# Building a helical binder against the POP5 strand surface

What does a binder meet on this face of the target? The target is human-type POP5, a protein subunit of ribonuclease P/MRP, and the binder covers a patch made mostly of strands. Tyr9, Leu11, Ile65 and Phe67 offer greasy and aromatic surface. Around them lie charges: Glu13 is acidic, while Lys57 and Arg69 are basic. Tyr58 adds a ring with a polar hydroxyl, and a loop at Leu102, His103 and Val104 borders the patch.

Target sequence: MLSVYIGRYLLCEINVSDRRDLLKLDDRAVAGSVKAAVARTHGDYGAALCSIRFCVKYLNAHTGIVFLRFHKGFYKLLWSALPFITSIECRGQIIPCFLNCLHVGGEV

The binder is a 70-residue minibinder, and its first two helices, with the loop between them, do the work. Met12, Val29, Met32, Phe33 and Val36 cover the greasy surface. Asp8 hydrogen-bonds to target Tyr58, Glu21 and Asp25 pair with target Arg69, and Arg39 pairs with target Glu13.

Starting binder sequence: GPLQMVEDAKRMIAEMQREGESAEDKKSVVRMFAMVLRRIISPGDTELRREVDRRMAQIMRDVEEEAAAQ

Modelled complex:
């Protein structure tokens, strides 16, 4: 191992048609939807990597702002999967949405 | 509101410090909160924007000062 990775951040905005639906979201639902999208796009390999090197760092349910932290080696897997998120399942409800990625930050 | 998000930023930075996260990661988080705050504060609310900018600049300075002390 020639280096130790520090995570990177994606600043995203969750857009919903009914803003009351944002209040239903929580960290677990958002994280689950991201992991499901990665698994759907990249199979068991992507799912396994996301299970140990990905988390929702911050979620503001009033604004839809979310910070996703991830290992920089998985950036392409994560970035390529996000556009396929068209809904988030929370407590048995399906909330139609899309993510708008505003910024990529964090130490490399 | 915006002032609550400033408090969220302070809380997250304090948590990151306890967990030993790097100064560069903390600065990135402060910058991301600042970007969001500029997006959600109404252009006409110049007093709120000034107060938020002042508070966010202080958070950044605190992160920088703590990093320099280590």
């Amino acid at each position: 191992m020639l280096s130790v990775y520090i995570g990177r951040y994606l600043l995203c905005e969750i857009n919903v048609s009914d803003r009351r639906d944002l209040l239903k979201l929580d960290d677990r639902a958002v994280a689950g939807s991201v992991k499901a999208a990665v698994a759907r796009t990249h199979g068991d390999y992507g799912a396994a990597l996301c299970s140990i090197r990905f988390c929702v760092k911050y979620l503001n349910a009033h604004t839809g702002i979310v910070f996703l932290r991830f290992h920089k080696g998985f950036y392409k897997l994560l970035w390529s999967a996000l556009p396929f998120i068209t809904s988030i399942e929370c407590r048995g409800q399906i909330i139609p949405c899309f993510l708008n990625c505003l910024h990529v930050g964090g130490e490399v | 509101g915006p002032l609550q998000m400033v408090e969220d930023a302070k809380r997250m930075i304090a948590e990151m410090q306890r967990e030993g996260e790097s100064a560069e990661d903390k600065k990135s988080v402060v910058r991301m909160f600042a970007m969001v705050l500029r997006r959600i504060i109404s252009p006409g609310d110049t007093e709120l924007r000034r107060e938020v900018d002042r508070r966010m600049a202080q958070i950044m300075r605190d992160v920088e000062e703590e990093a320099a002390a280590q």

Structures and binding changes here are a computational model's predictions, not observations. The starting design is the first template, and a candidate replaces it only if it is predicted to bind better.

## Asp25→Phe with Met32→Arg

What happens if helix 2 of the binder swaps an acid for an aromatic ring at 25, and a greasy side chain for a positive charge at 32? The pair is computed to be strongly unfavorable, and the template stays. Asp25 had paired with target Arg69 and touched Tyr9; Met32 had sat among Tyr9, Leu11, Phe67 and His103. The model cannot place the new side chains with confidence, so no new contacts can be read. A likely reason is that a charge at 32 suits this greasy pocket poorly, but the two substitutions cannot be separated.

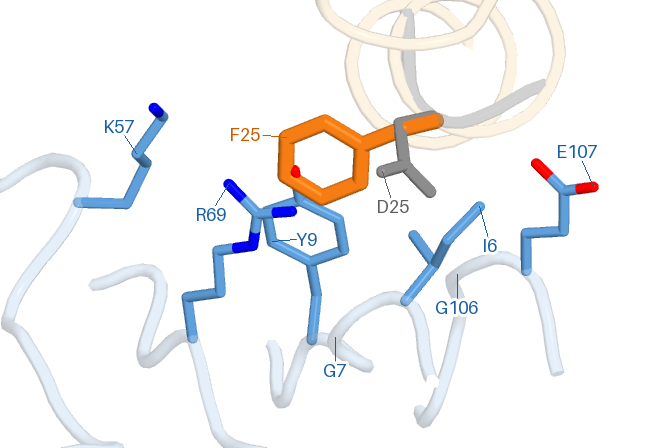
Asp25→Phe on the binder, laid onto the earlier design's pose, with the old side chain in gray, the new one in orange and target residues including Tyr9, Lys57 and Arg69 in blue. Throughout, dashed lines are the polar contacts of just the one model drawn; the text follows the consensus of the predictions, so the two can differ.

## Arg39→Tyr

Can a tyrosine stand in for the arginine near the end of the binder's helix 2? This substitution is computed to be strongly unfavorable, so the template is unchanged. Arg39 had formed a salt bridge with target Glu13 and rested against Leu102. Tyr39 keeps no lasting contact with the target, and two neighbors loosen too: Asp25 leaves Tyr9, and Met32 leaves His103. The simplest inference is that tyrosine, having no positive charge, cannot answer Glu13.

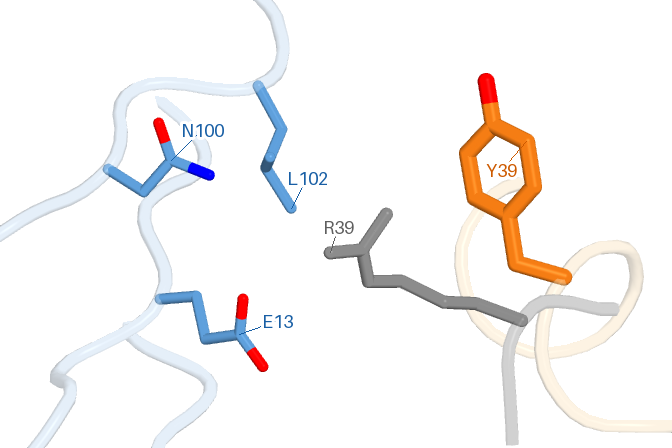
Arg39→Tyr on the binder, with target residues Glu13, Asn100 and Leu102.

## Glu21→Asp with Ala34→Gly

Does it matter if the acid in the binder's loop is one carbon shorter, while alanine 34 in helix 2 becomes glycine? Together they are computed to be close to neutral, and the template is kept. Asp21 holds the salt bridges to target Lys57 and Arg69 but gives up the hydrogen bond to Tyr9. Position 34 has no steady contact before or after. Retaining the negative charge probably helps explain the small effect, though an offsetting pair of changes can't be excluded.

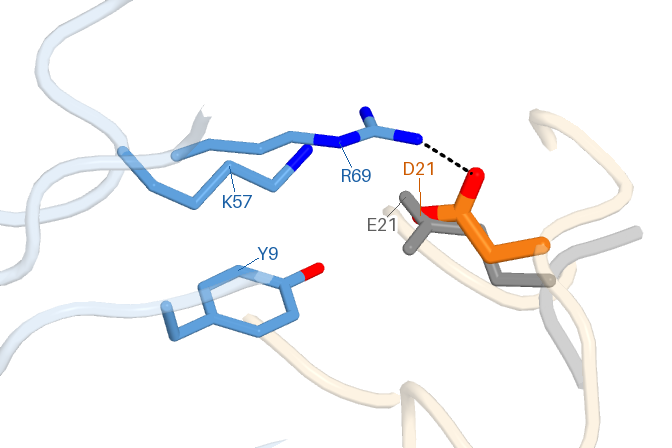
Glu21→Asp on the binder, with target residues Tyr9, Lys57 and Arg69.

## Val29→Ala

How much can a valine be trimmed where helix 2 of the binder lies against target Tyr9? The substitution is computed to be unfavorable, by a plain margin, and the template carries on. Val29 had packed against Tyr9; Ala29 loses that and only grazes Phe67. Met12 picks up a contact with Tyr9, yet the prediction still falls. Alanine is smaller, so it probably leaves less greasy surface against the target here.

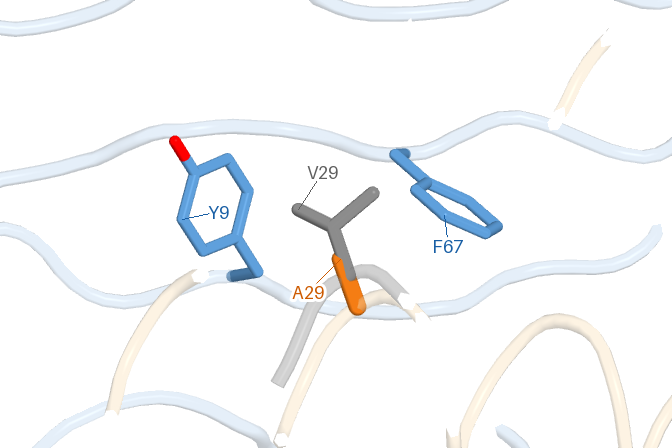
Val29→Ala on the binder, with target residues Tyr9 and Phe67.

## Asp25→Glu with Arg39→His

What if the acid at 25 grows longer while the arginine at 39 becomes histidine? The combination is computed to be strongly unfavorable, and the template remains. Glu25 keeps the salt bridge to target Arg69 and gains a hydrogen bond to Tyr9, but it also comes near target Glu107, another negative charge. His39 loses both the salt bridge to Glu13 and the contact with Leu102. That loss may weigh most, since histidine carries a full positive charge less reliably than arginine, but the pair leaves the shares unsettled.

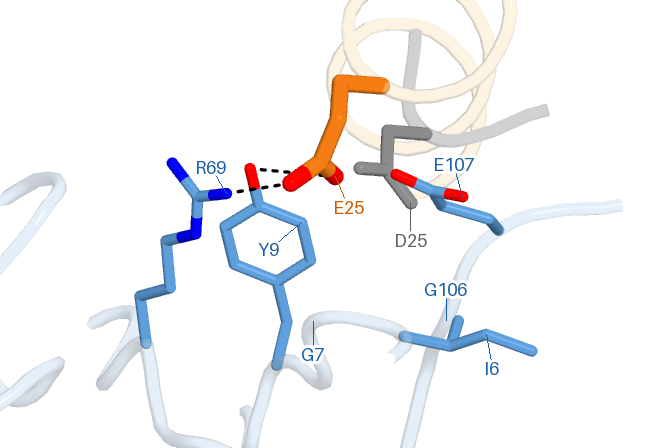
Asp25→Glu on the binder, with target residues including Tyr9, Arg69 and Glu107.

## Phe33→Trp

Would a larger aromatic ring serve better where helix 2 of the binder meets target Tyr58 and Phe67? This one is computed to be favorable, by a plain margin, and Trp33 enters the template. It touches the same two residues that Phe33 did. Around it, Glu19 gains a salt bridge to Arg69 and Met32 reaches Leu10, while Glu21 drops its salt bridge to Lys57 and Asp25 leaves Tyr9. Tryptophan's broader aromatic surface may fit better between these rings, although the contact list alone does not prove it.

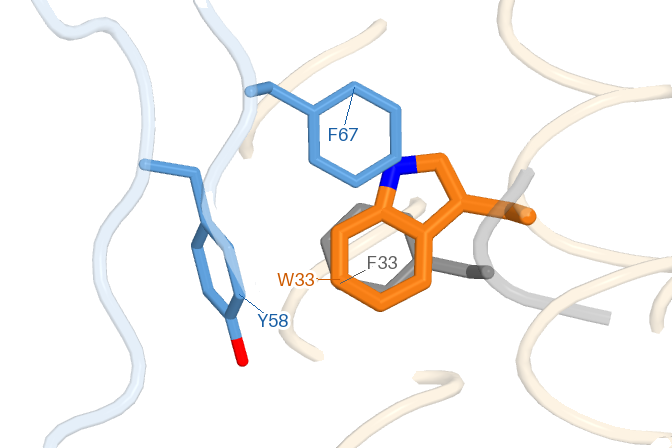
Phe33→Trp on the binder, with target residues Tyr58 and Phe67.

## Glu21→Asp

With Trp33 in place, what does the shorter acid do at 21 on its own? It is computed to be nearly neutral, and the template keeps Glu21. Asp21 retains the hydrogen bond to target Tyr9 and the salt bridge to Arg69. It adds a salt bridge to Arg8 and loses its packing on Tyr9. Both side chains carry the same negative charge toward a basic area, which probably accounts for the similar predictions.

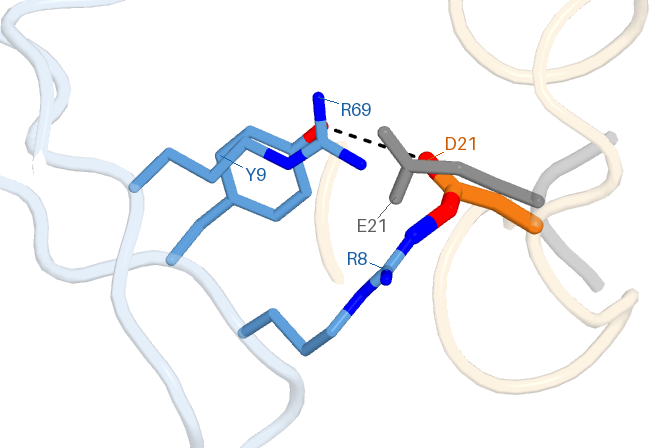
Glu21→Asp on the binder, with target residues Arg8, Tyr9 and Arg69.

## Glu21→Lys with Ser22→Asp

Now reverse the charge at 21 and put an acid beside it at 22: does the loop tolerate that? The pair is computed to be strongly unfavorable, and the template does not move. Glu21 had bonded to target Tyr9 and paired with Arg69; Lys21 instead sets one positive charge near another. Asp22 finds no steady target contact, as Ser22 had none. Ser28 gains a hydrogen bond to the backbone of Gly106, without rescuing the prediction. Repulsion between Lys21 and Arg69 is a reasonable suspect, though Asp22 may contribute.

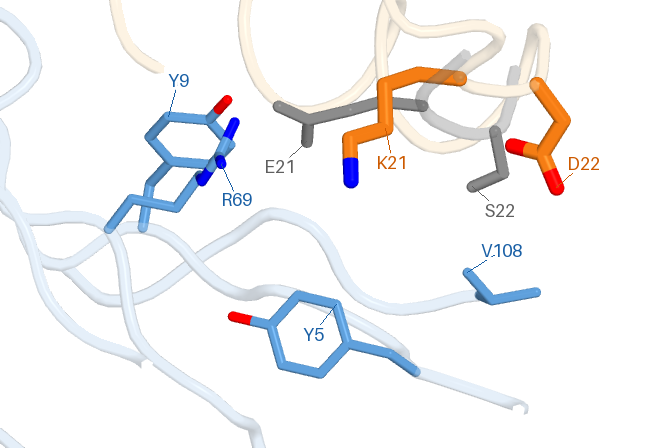
Glu21→Lys and Ser22→Asp on the binder, with target residues Tyr5, Tyr9, Arg69 and Val108.

## Glu21→Asp with Ser28→Met

What if the shorter acid at 21 comes with a long greasy side chain at 28, in place of a small polar one? Together they are computed to be favorable, by a plain margin, and both join the template. Met28 packs against target Tyr5 and Val104, where Ser28 held nothing steadily. Met32 and Met35 also reach Val104, while Met32 gives up Leu10 and His103. Asp21 keeps every contact Glu21 had. Since Asp21 alone was nearly neutral on this same template, Met28 is the likelier source of the gain, presumably through added greasy contact.

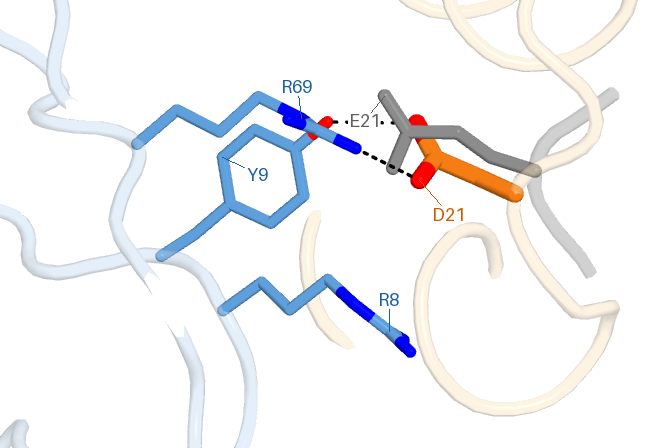
Glu21→Asp on the binder, with target residues Arg8, Tyr9 and Arg69.

## Met35→Arg

Does the binder need a greasy side chain at 35, beside the loop of Leu102, His103 and Val104? Replacing it with arginine is computed to be about neutral, and the template stays with Met35. The methionine had packed on all three loop residues. Arg35 gives up that packing and makes a hydrogen bond to the backbone of His103. One kind of contact may roughly pay for the other at this position.

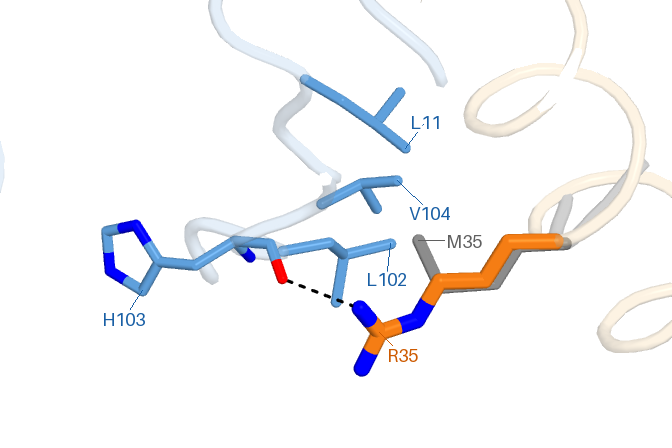
Met35→Arg on the binder, with target residues Leu11, Leu102, His103 and Val104.

## Asp8→Ile with Met35→Tyr

Suppose helix 1 of the binder trades an acid for a greasy side chain at 8, while 35 takes an aromatic ring. Does the interface gain? The two are computed to be unfavorable, by a plain margin, and the template holds. Ile8 still packs on target Tyr58 but loses the hydrogen bond, as its side chain has no polar group to make one. Tyr35 keeps Leu102 and loses His103 and Val104. Either loss could matter, and the candidate does not tell them apart.

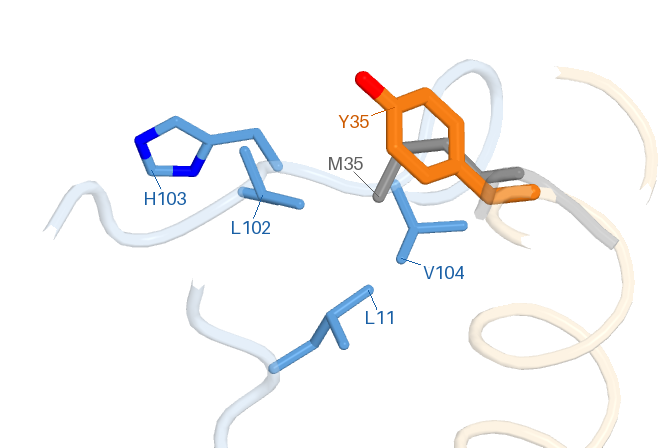
Met35→Tyr on the binder, with target residues Leu11, Leu102, His103 and Val104.

## Val29→Phe

If alanine is too small at 29, is phenylalanine an improvement? It is computed to be strongly unfavorable, and Val29 stays in the template. Phe29 leaves target Tyr9 and packs on Phe67 instead. Trp33 then loses its own contact with Phe67, and Met35 loses Leu102 and Val104. The large ring probably crowds its neighbors, costing the interface more than it adds.

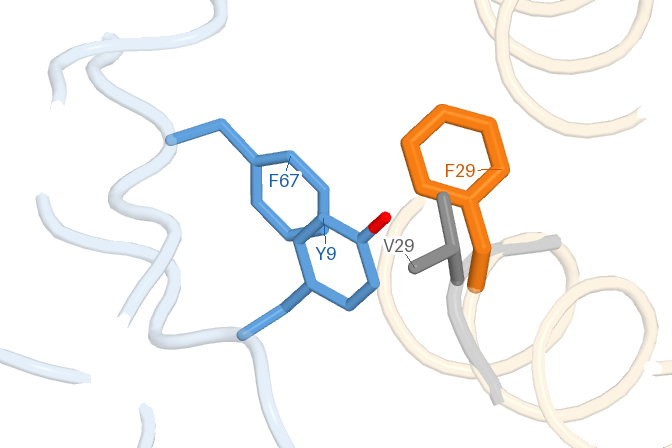
Val29→Phe on the binder, with target residues Tyr9 and Phe67.

## Glu15→Asp with Asp21→Asn

What follows when the acid at 15 in helix 1 is shortened and the acid at 21 loses its charge? The result is computed to be unfavorable, by a plain margin, and the template is retained. Glu15 had a salt bridge to target Lys57, which Asp15 only grazes. Asn21 loses all that Asp21 had: the hydrogen bond and packing on Tyr9, and the salt bridge to Arg69. Met28 also slips from Tyr5 and Val104. Weaker charge pairing with the basic residues is the likely theme, with the blame undivided.

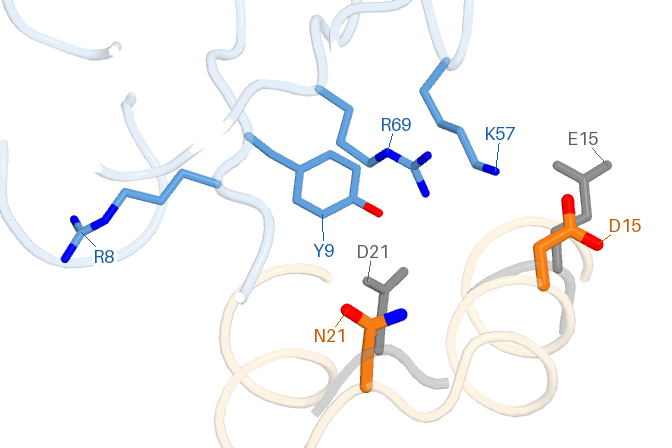
Asp21→Asn and Glu15→Asp on the binder, with target residues Arg8, Tyr9, Lys57 and Arg69.

## Met12→Trp

Tryptophan at 33 was accepted; would another at 12, in helix 1 of the binder, do as well? Here the substitution is computed to be strongly unfavorable, and Met12 remains in the template. Trp12 keeps target Tyr9, Lys57 and Phe67 and even adds Tyr58. Elsewhere, though, Met16 leaves Tyr9, Glu19 loses its salt bridge to Lys57, and Asp21 loses its hydrogen bond to Tyr9. The bulkier side chain may be displacing its surroundings, so more contact at one position need not mean a better predicted interface.

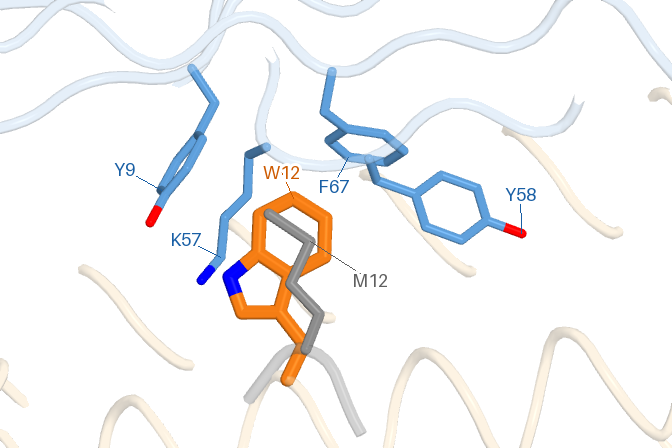
Met12→Trp on the binder, with target residues Tyr9, Lys57, Tyr58 and Phe67.

## Glu24→Gln with Met32→Leu

Can leucine replace methionine at the center of the greasy patch, while 24 loses its charge? The pair is computed to be unfavorable, by a plain margin, and the template stands. Met32 had touched target Tyr9, Leu11, Phe67 and Val104; Leu32 keeps only Phe67 and adds His103. Residue 24 makes at most a slight contact either way. Leucine's shorter reach may explain the lost packing, but Gln24 cannot be ruled out as a contributor.

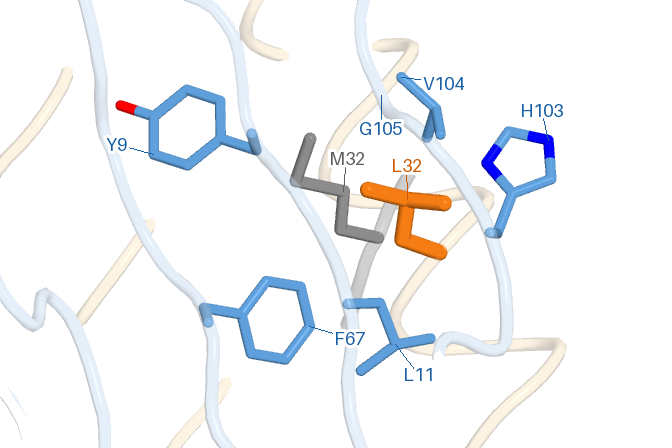
Met32→Leu on the binder, with target residues including Tyr9, Leu11, Phe67, His103 and Val104.

## Val29→His

And what of a polar ring at 29? Histidine is computed to be strongly unfavorable, and the template keeps valine. His29 still packs on target Tyr9 and adds Phe67, so its own contacts look no poorer. The visible loss is Asp21's hydrogen bond to Tyr9. Histidine's polarity may suit this greasy spot badly, but the contacts do not fully explain so large a drop.

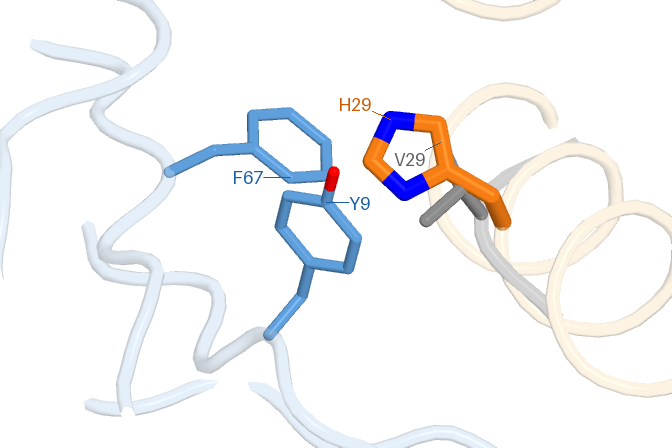
Val29→His on the binder, with target residues Tyr9 and Phe67.

## The design that stands

Which design comes out on top? It is the template carrying Phe33→Trp, Glu21→Asp and Ser28→Met, and it is predicted to bind far better than the starting design.

Final binder sequence: GPLQMVEDAKRMIAEMQREGDSAEDKKMVVRMWAMVLRRIISPGDTELRREVDRRMAQIMRDVEEEAAAQ

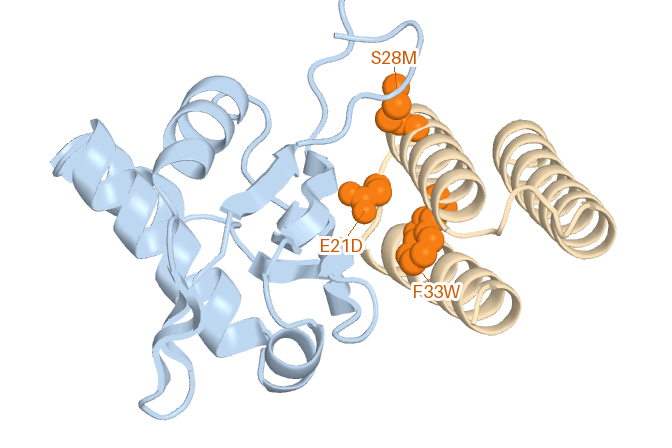
The whole final complex, with the target in pale blue, the binder in pale orange and the side chains that differ from the start as orange spheres.

## What this target wants from a binder

What should a designer carry away? The predictions favor a greasy center that fits closely. At 29, valine is preferred over something smaller, larger or polar. At 12, methionine is preferred over tryptophan, while at 33 tryptophan is preferred over phenylalanine. Methionine at 32 looks best, although both alternatives there came with a second substitution. Methionine at 28 appears to extend the greasy contact to target Tyr5 and Val104.

Around that center, the predictions favor matching charges. Position 21 wants an acid facing target Arg69, and aspartate and glutamate serve about equally; lysine and asparagine fared worse, each alongside another change. Arginine at 39 is worth keeping opposite target Glu13. Acids at 15 and 25, and the hydrogen-bonding aspartate at 8, also seem worth keeping, with less certainty because they were only changed in pairs. Position 35 is more forgiving, accepting methionine or arginine.

What to avoid, then? Positive charge near Arg69, loss of the positive charge near Glu13, and extra bulk at 12 or 29, where a side chain can gain contacts of its own while its neighbors lose theirs.